User: The target is a GerMN domain-containing protein from Eubacteriales.
Target sequence: MKKKMAALLLAFGVLAGCAPQGQQEPISSQAGSSAAPEAQYEQVTLYLPNENADGMVEENAKIEVTDSAGKVEDMVQALVSSGALPEGTETLAVNWKDDCLSVDLNQAFADGIQNSGTAGETMILASLVNTLWAYYEPAELVLTVDGDPLETGHNIYDQPFTAPYTFE
Starting nanobody, numbered sequentially along the chain: QVKLQESGGGLVQPGGSLRLSCASSVPIQIFKFMGWYRQAPGKQRELVAGITSSGRTNYADSVKGRFTISRDDAKNTVFLQMNSLTTEDTAVYYCNAFYGDGSGPKQYWGQGTQVTVSS

This is the structural model for those sequences.
């Protein structure tokens, strides 16, 4: 009788509301075997500042096909390696529910923004927001730092992002 | 070549309605986000409403309950139904599409359509 459920666990997000504080899927669930299949990768688009810091260029990167916490961290680290995000930036928590992506970042992210001036702040945020947007297509994207709204010397980001950054 | 063509703007009295259309030269299913933006004279362009490929919508607070964004994939068109218009809604309205396939620059703007709310 029972139709085998083709449960694509890694293809489905979990349901939840959008909140500044998220929870992360366990990515370290212990398998019964230490021999894992070959890791799978996918291409993603990184959005990087252009030379004049008034628009963006795009670069391909590879991320490992894992849960959302692993994917977001891979994209963040690819952006760090490309120079688009402050050195030392790490994700602390990722929650992907009900088309709302919540990403909590460490203090290095906020510190780097404060050292970057207004144009640098825009380029850093656009790099992260547009890279994540291109991959997830969220209805809302929430960024926090150590669980709190991002505050810079110029702005307080206490509202969700509801569209990618645009440039002329 | 992706092209977006807005239509449906015009002159309307306060309290009236307009429906804007944004026709795409390519299937709109490829876009990760489509949005309506507006720009009044001397002001910055602002997001009015957005819709994702899955049909999720967002609205600026100033238009919630009055405006409805929708999509018709068969017609490659996104619409903005604008009800209960006020003079504050006077602006040029632009369609924008965001497309990310990992291989190139992908924001597209239409030419804009004028909406004027005047008694």
């Amino acid at each position: 009788m029972k139709k085998k459920m083709a449960a694509l666990l890694l293809a489905f997000g979990v349901l939840a509301g959008c909140a500044p504080q998220g929870q992360q899927e366990p990515i370290s669930s212990q398998a019964g075997s230490s021999a894992a299949p070959e890791a799978q990768y996918e291409q993603v688009t990184l959005y990087l500042p252009n030379e004049n810091a008034d628009g963006m260029v795009e670069e391909n990167a590879k991320i490992e096909v894992t849960d959302s916490a692993g994917k977001v961290e891979d994209m963040v680290q690819a952006l760090v390696s490309s120079g688009a995000l402050p050195e030392g930036t790490e994700t602390l928590a990722v929650n992907w529910k009900d088309d709302c992506l919540s990403v909590d970042l460490n203090q290095a992210f906020a510190d780097g923004i404060q050292n970057s001036g207004t144009a640098g702040e825009t380029m850093i945020l656009a790099s992260l927001v547009n890279t994540l947007w291109a991959y997830y297509e969220p209805a809302e994207l929430v960024l926090t730092v150590d669980g709190d709204p991002l505050e810079t010397g110029h702005n307080i980001y206490d509202q969700p992002f509801t569209a990618p950054y645009t440039f002329e | 070549q992706v092209k977006l063509q807005e239509s449906g703007g015009g002159l309307v009295q306060p309290g009236g309605s307009l429906r804007l259309s944004c026709a795409s030269s390519v299937p709109i299913q490829i876009f990760k986000f489509m949005g309506w933006y507006r720009q009044a004279p001397g002001k910055q362009r602002e997001l009015v409403a957005g819709i994702t490929s899955s049909g999720r919508t967002n609205y600026a607070d100033s238009v919630k309950g009055r405006f409805t964004i929708s999509r018709d994939d068969a017609k490659n068109t996104v619409f903005l139904q604008m009800n209960s218009l006020t003079t504050e809604d006077t602006a040029v309205y632009y369609c924008n599409a965001f497309y990310g396939d990992g291989s190139g620059p992908k924001q597209y703007w239409g030419q804009g359509t004028q909406v004027t709310v005047s008694s």
No binding was measured: the structures and the effects discussed here all come from a structure prediction model. Take the starting nanobody as the reference. What does the mutation F98M do?

Reply: F98 sits in CDR3 and packs on Y47, N130, W133, A134 and P164 of the target, a largely hydrophobic patch. F98M is predicted to strongly destabilize the complex, and the reference stays as it was. The model no longer places the mutant confidently, so no contacts can be read for M98. Methionine is also hydrophobic, so the likely loss is the flat aromatic ring, which suits a surface containing Y47 and W133.

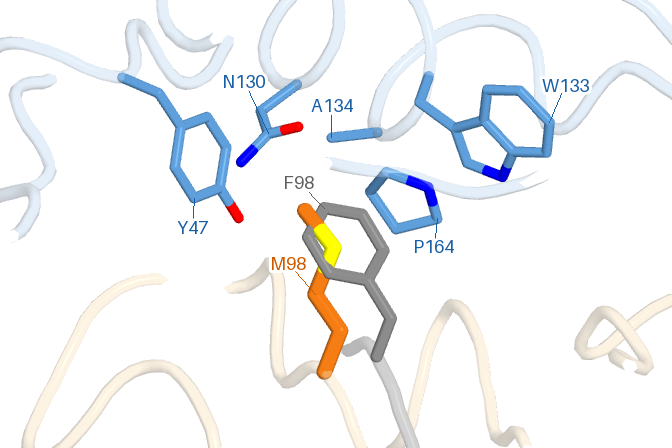
F98M in close-up, with the old side chain gray, the new one orange and target residues Y47, N130, W133, A134 and P164 blue. Here and below, any dashes link polar atoms that lie close in one sampled model; only those that persist from model to model count as bonds in the text.

User: Next, take K32I/R56W/N58S on the same reference.

Reply: K32, in CDR1, packs on target E137 and forms a salt bridge with it. R56, in CDR2, does the same with D99 and also packs on A139. N58, nearby in CDR2, packs on T162 and uses its side chain to hydrogen-bond the backbone of A139. Together, the three mutations are expected to reduce affinity sharply, so the reference is kept. The binding pose is lost in the model. A plausible reason is that two positive charges facing acidic residues are gone, but the mutant cannot show which mutation matters most.

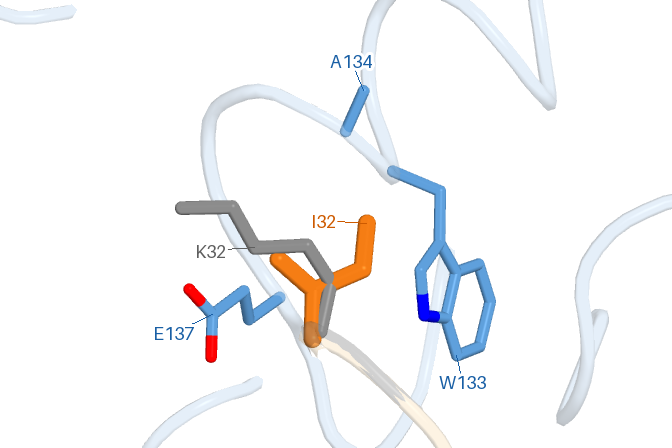
K32I laid onto the earlier design's pose, with target residues W133, A134 and E137.

User: What about a larger aromatic at the first position, in F98W/Y99A/Q107D?

Reply: F98 still fills the patch around W133. Its CDR3 neighbour Y99 only grazes Y47 of the target, while Q107 packs on T166 and its side chain hydrogen-bonds the backbone of Y165. This mutant is predicted to be severely damaging, and the reference does not change. No reliable pose remains to show where W98, A99 or D107 would go. Tryptophan's extra bulk may not fit where phenylalanine does, and Q107D brings in a negative charge, but the shared result can't be pinned on either.

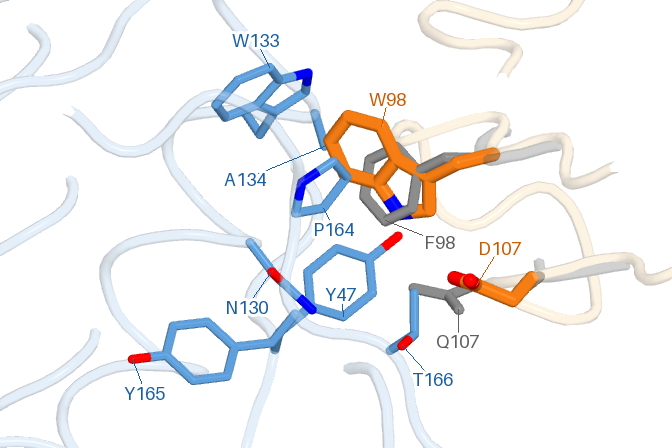
F98W and Q107D laid onto the earlier design's pose, with target residues Y47, N130, W133, A134, P164, Y165 and T166.

User: Now a single mutation, Y59V.

Reply: Y59 lies at the end of CDR2 and has no steady contact with the target. Y59V is predicted to be advantageous, by a plain margin, and becomes the new reference. V59 makes no steady target contact either, so the contacts don't explain the gain. An indirect effect within the nanobody is possible, but nothing here demonstrates one.

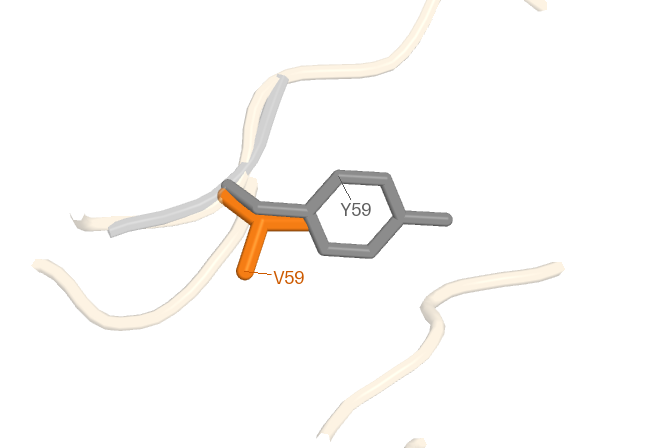
Y59V in close-up; no target residue is near enough to be drawn.

User: With V59 in place, what does F33Y/D101E/K106R do?

Reply: F33, in CDR1, packs on W133, A163 and P164 of the target. In CDR3, D101 sits close to E58, a residue of the same charge, and K106 packs on that same E58. The mutant is expected to hurt badly, and the Y59V design remains the reference. Its pose is too uncertain to yield new contacts. D101E and K106R both keep their charge, while F33Y adds a polar hydroxyl to a side chain in a hydrophobic contact. That makes F33Y a reasonable suspect, though not a proven one.

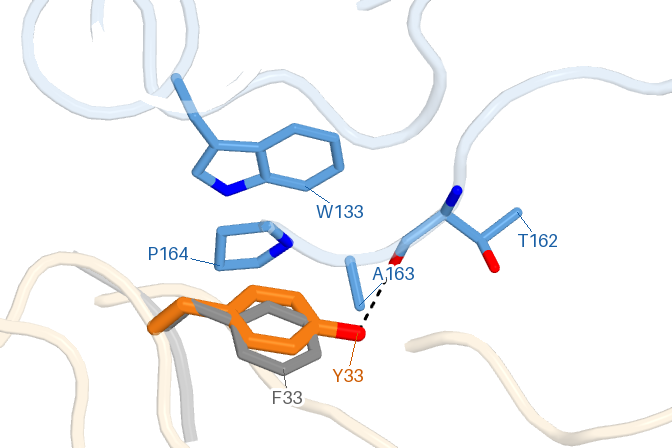
F33Y in close-up, with target residues W133, T162, A163 and P164.

User: And R56S/N96T/G100L?

Reply: R56 holds its salt bridge with target D99 and packs on D99 and A139. The two CDR3 residues do less: N96 only brushes T166, and G100 lies at the edge of T45, Y47 and E58. The modelled interaction gets much weaker, so this mutant is not carried forward. Again there is no dependable pose. Serine is short and uncharged, so it cannot replace the salt bridge to D99. Leucine adds bulk where glycine has no side chain, so either change could contribute.

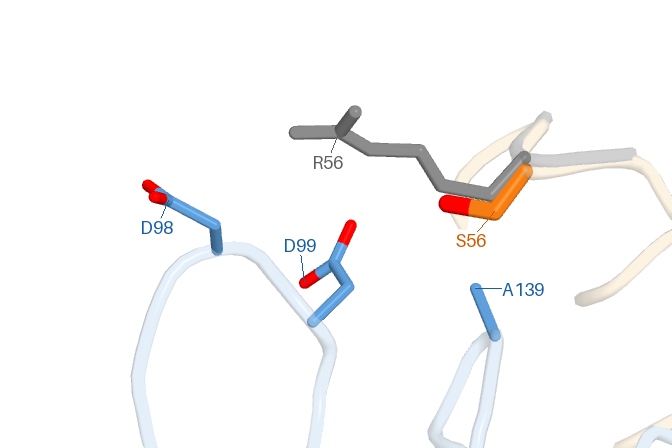
R56S laid onto the earlier design's pose, with target residues D98, D99 and A139.

User: Try F33 on its own, then: F33R.

Reply: The phenylalanine being replaced packs on W133, A163 and P164. F33R is predicted to be highly damaging by itself, and the reference holds. The model finds no trustworthy placement for R33. The likely problem is a charged side chain in place of a hydrophobic one, against a surface that offers F33 mostly nonpolar contact.

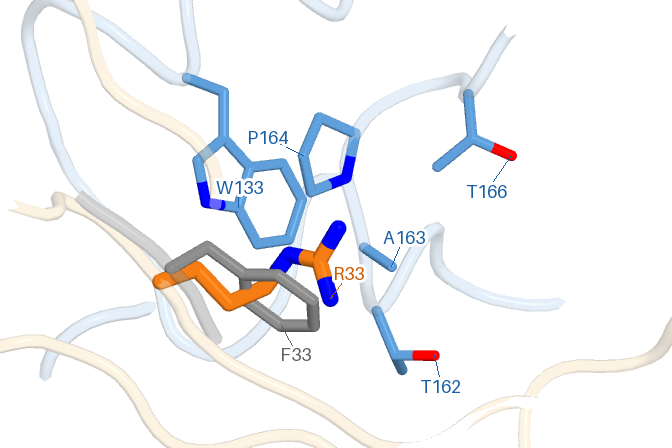
F33R laid onto the earlier design's pose, with target residues W133, T162, A163, P164 and T166.

User: What happens with S54F in CDR2?

Reply: S54 has no steady contact with the target, although its neighbour S53 hydrogen-bonds E137. S54F is expected to enhance affinity greatly, and it joins Y59V in the new reference. F54 now packs on E137, and the backbone of S53 gains a hydrogen bond to the same residue. The larger side chain probably helps by adding contact where serine made none.

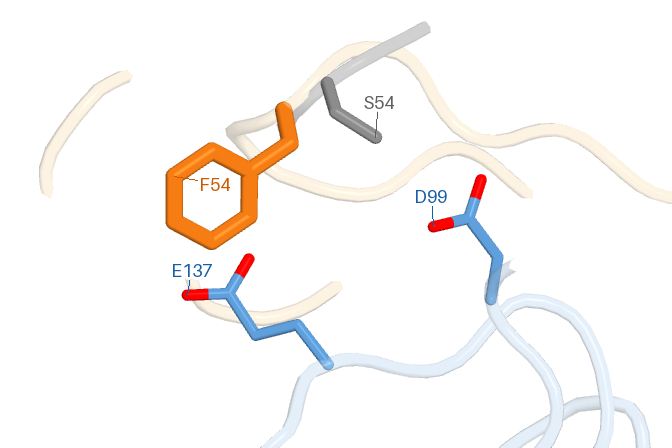
S54F in close-up, with target residues D99 and E137.

User: Starting from that reference, consider S53H/R56Y/G100W.

Reply: S53 now bonds E137 through both its backbone and its side chain. R56 packs on W96, D99, P138 and A139, keeps its salt bridge with D99, and hydrogen-bonds the backbone of Y136 and E137 through its side chain. G100 still only skims T45, Y47 and E58. The mutant is predicted to destabilize the complex severely, and the reference is unchanged. The pose can't be trusted, so the new contacts are unknown. Tyrosine lacks arginine's positive charge, which probably costs the D99 salt bridge, but two bulky replacements came with it and the blame can't be divided.

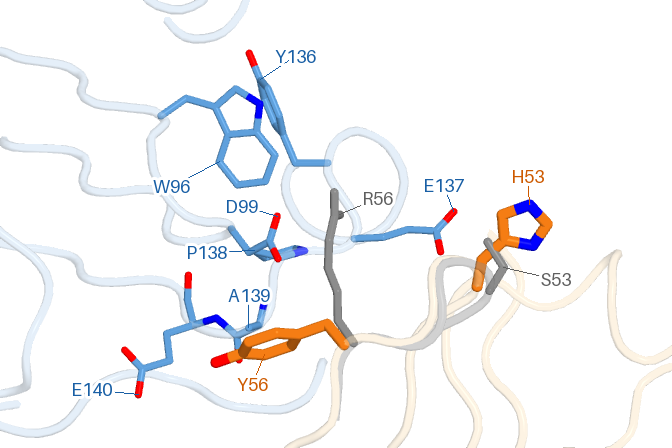
R56Y and S53H laid onto the earlier design's pose, with target residues W96, D99, Y136, E137, P138, A139 and E140.

User: Does Y99 matter by itself? Take Y99A.

Reply: Y99 makes only marginal contact with Y47 and E58 of the target. Y99A is predicted to be tolerated, with essentially no change, so the reference is kept. A99 has no steady target contact, and K32 no longer packs on A134. Since Y99 contributed little contact, trimming it probably removes little.

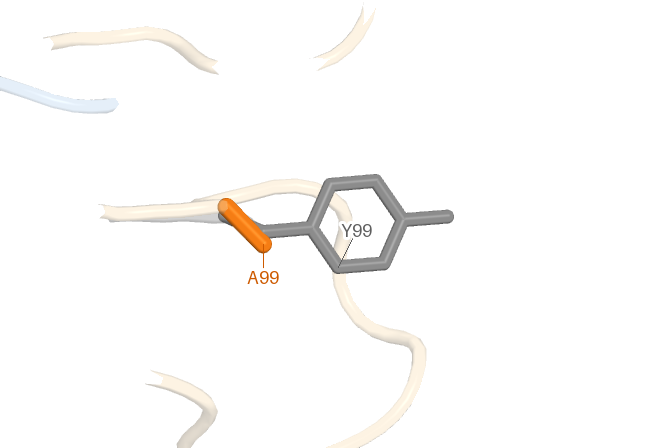
Y99A in close-up; no target residue is near enough to be drawn.

User: How about K32R/R56P/N96Q?

Reply: K32 packs on A134 and E137 and forms a salt bridge with E137. R56 has its full set of contacts around D99 and the backbone of Y136 and E137, while N96 only touches the edge of T166. This combination is expected to reduce affinity by a wide margin, and the reference stands. No confident arrangement survives. K32R preserves the positive charge, whereas R56P removes one and cannot form the salt bridge to D99. R56P is therefore the likelier cause, though the mutant doesn't isolate it.

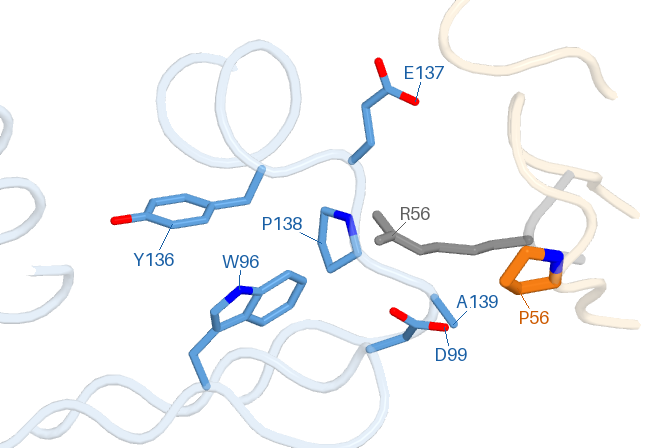
R56P in close-up, with target residues W96, D99, Y136, E137, P138 and A139.

User: And S53H alone?

Reply: The serine makes two kinds of hydrogen bond to E137, one from its backbone and one from its side chain. S53H is predicted to be strongly damaging, so S53 stays. This time the contacts can be read: H53 still hydrogen-bonds E137 and packs on it, but the backbone bond is gone. Elsewhere, K32 loses its packing on A134 and R45 its salt bridge with E168. Histidine's greater size may disturb this close contact, so that one retained bond doesn't make up for the losses.

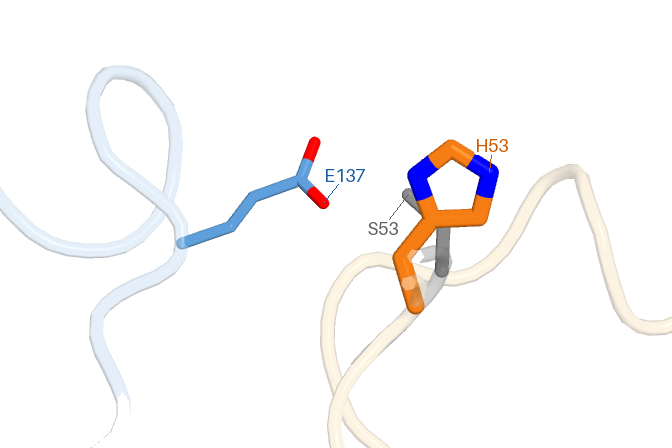
S53H in close-up, with target residue E137.

User: Would an uncharged polar residue suit position 33? The mutation is F33Q.

Reply: F33 still rests against W133, A163 and P164. F33Q is expected to hurt severely, and the reference remains. The model gives no firm position for Q33. Like arginine, glutamine is polar and lacks an aromatic ring, so it is probably a poor substitute on this hydrophobic surface even without a charge.

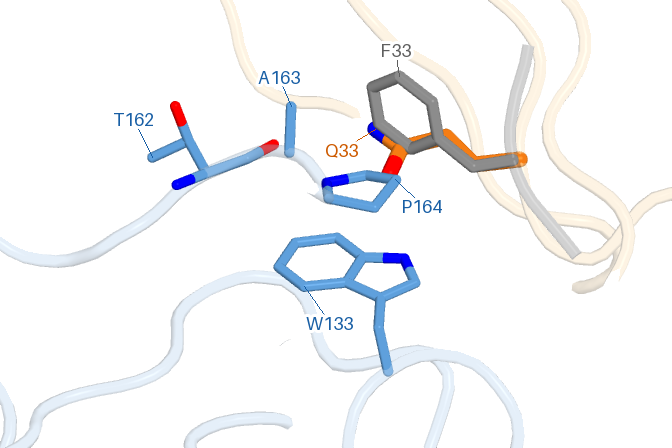
F33Q laid onto the earlier design's pose, with target residues W133, T162, A163 and P164.

User: What does G100L do without other mutations?

Reply: G100 barely reaches T45, Y47 and E58. With leucine there, the modelled interaction gets far weaker, and G100 is retained. L100 does pack on T45 and Y47, yet K32 loses its packing on A134. The added hydrophobic contact evidently doesn't pay for itself; leucine's bulk may be unwelcome in this part of CDR3.

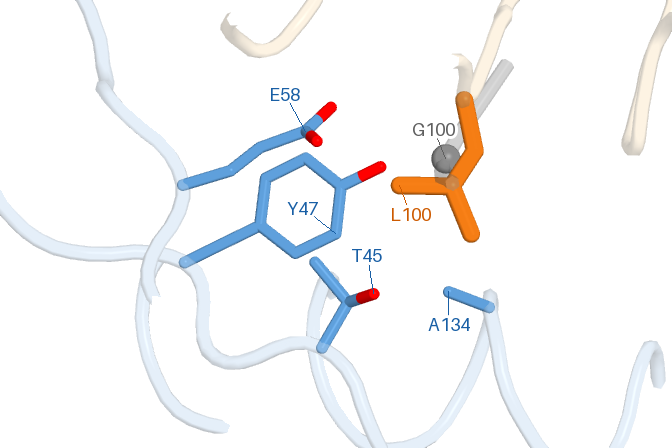
G100L in close-up, with target residues T45, Y47, E58 and A134.

User: Now Q29S/S103H/Q107F.

Reply: Q29, in CDR1, has no steady target contact, and S103, in CDR3, hardly meets E58. Q107 packs on T166, and its side chain hydrogen-bonds the backbone of Y165 and F167. The mutant is predicted to stabilize the complex, a plain improvement, and it becomes the reference. F107 gives up those hydrogen bonds but packs on M56, T166 and F167. The backbone of H103 bonds E58, S29 still touches nothing steadily, and Y37 loses its packing on T166. Aromatic contact with M56 and F167 may account for part of the gain, but the three mutations were not separated.

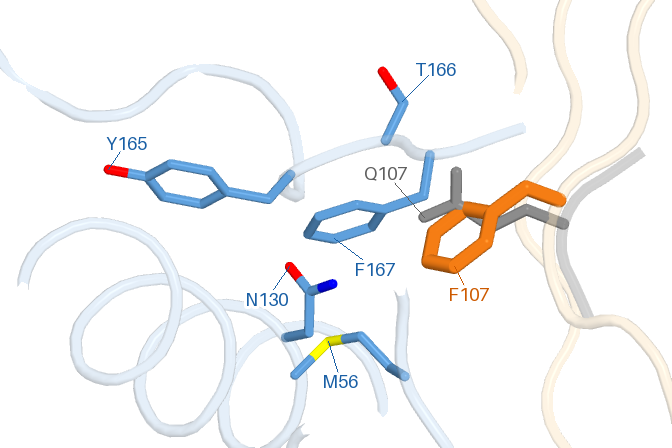
Q107F in close-up, with target residues M56, N130, Y165, T166 and F167.

User: Which design is the overall best, and what does it carry?

Reply: It is that latest reference, with Q29S, S54F, Y59V, S103H and Q107F, and it is predicted to bind far better than the starting nanobody.
Final sequence: QVKLQESGGGLVQPGGSLRLSCASSVPISIFKFMGWYRQAPGKQRELVAGITSFGRTNVADSVKGRFTISRDDAKNTVFLQMNSLTTEDTAVYYCNAFYGDGHGPKFYWGQGTQVTVSS

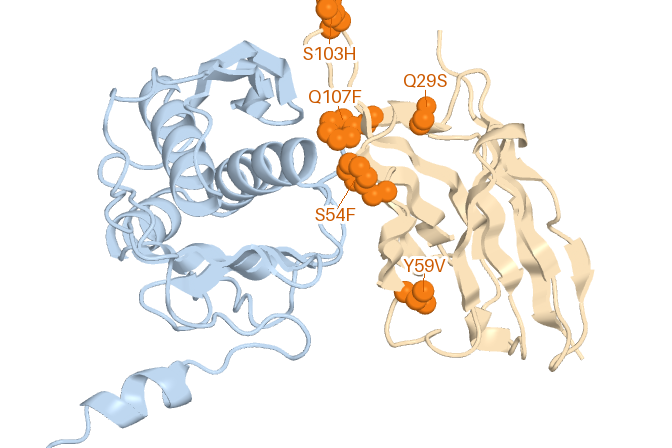
The whole final complex, with the target pale blue, the nanobody pale orange and the side chains that differ from the start shown as orange spheres.

User: So what does this target want from a binder?

Reply: The predictions favor aromatic side chains at two hydrophobic contacts. Phenylalanine is the best choice seen at 33, against W133, A163 and P164: arginine and glutamine each fail alone, and tyrosine fails in a combination. At 98, phenylalanine suits the patch around Y47 and W133; methionine fails alone, and tryptophan only in company.

Near the acidic residues, they favor positive charge: K32 facing E137 and R56 facing D99. Every replacement of R56 fares badly, but always alongside other mutations, and K32 is never tested alone either. Keep S53 small, since histidine is damaging there, and put phenylalanine at 54 to pack on E137.

In CDR3, keep G100, because leucine alone is harmful despite its new contacts. Phenylalanine at 107 looks promising beside M56 and F167, with the doubt that it arrived with two other mutations. Y99 appears free to change, at least to alanine, and Y59V helps for reasons the contacts don't reveal. Above all, avoid polar side chains at 33, loss of positive charge opposite D99, and added bulk at 53 or 100.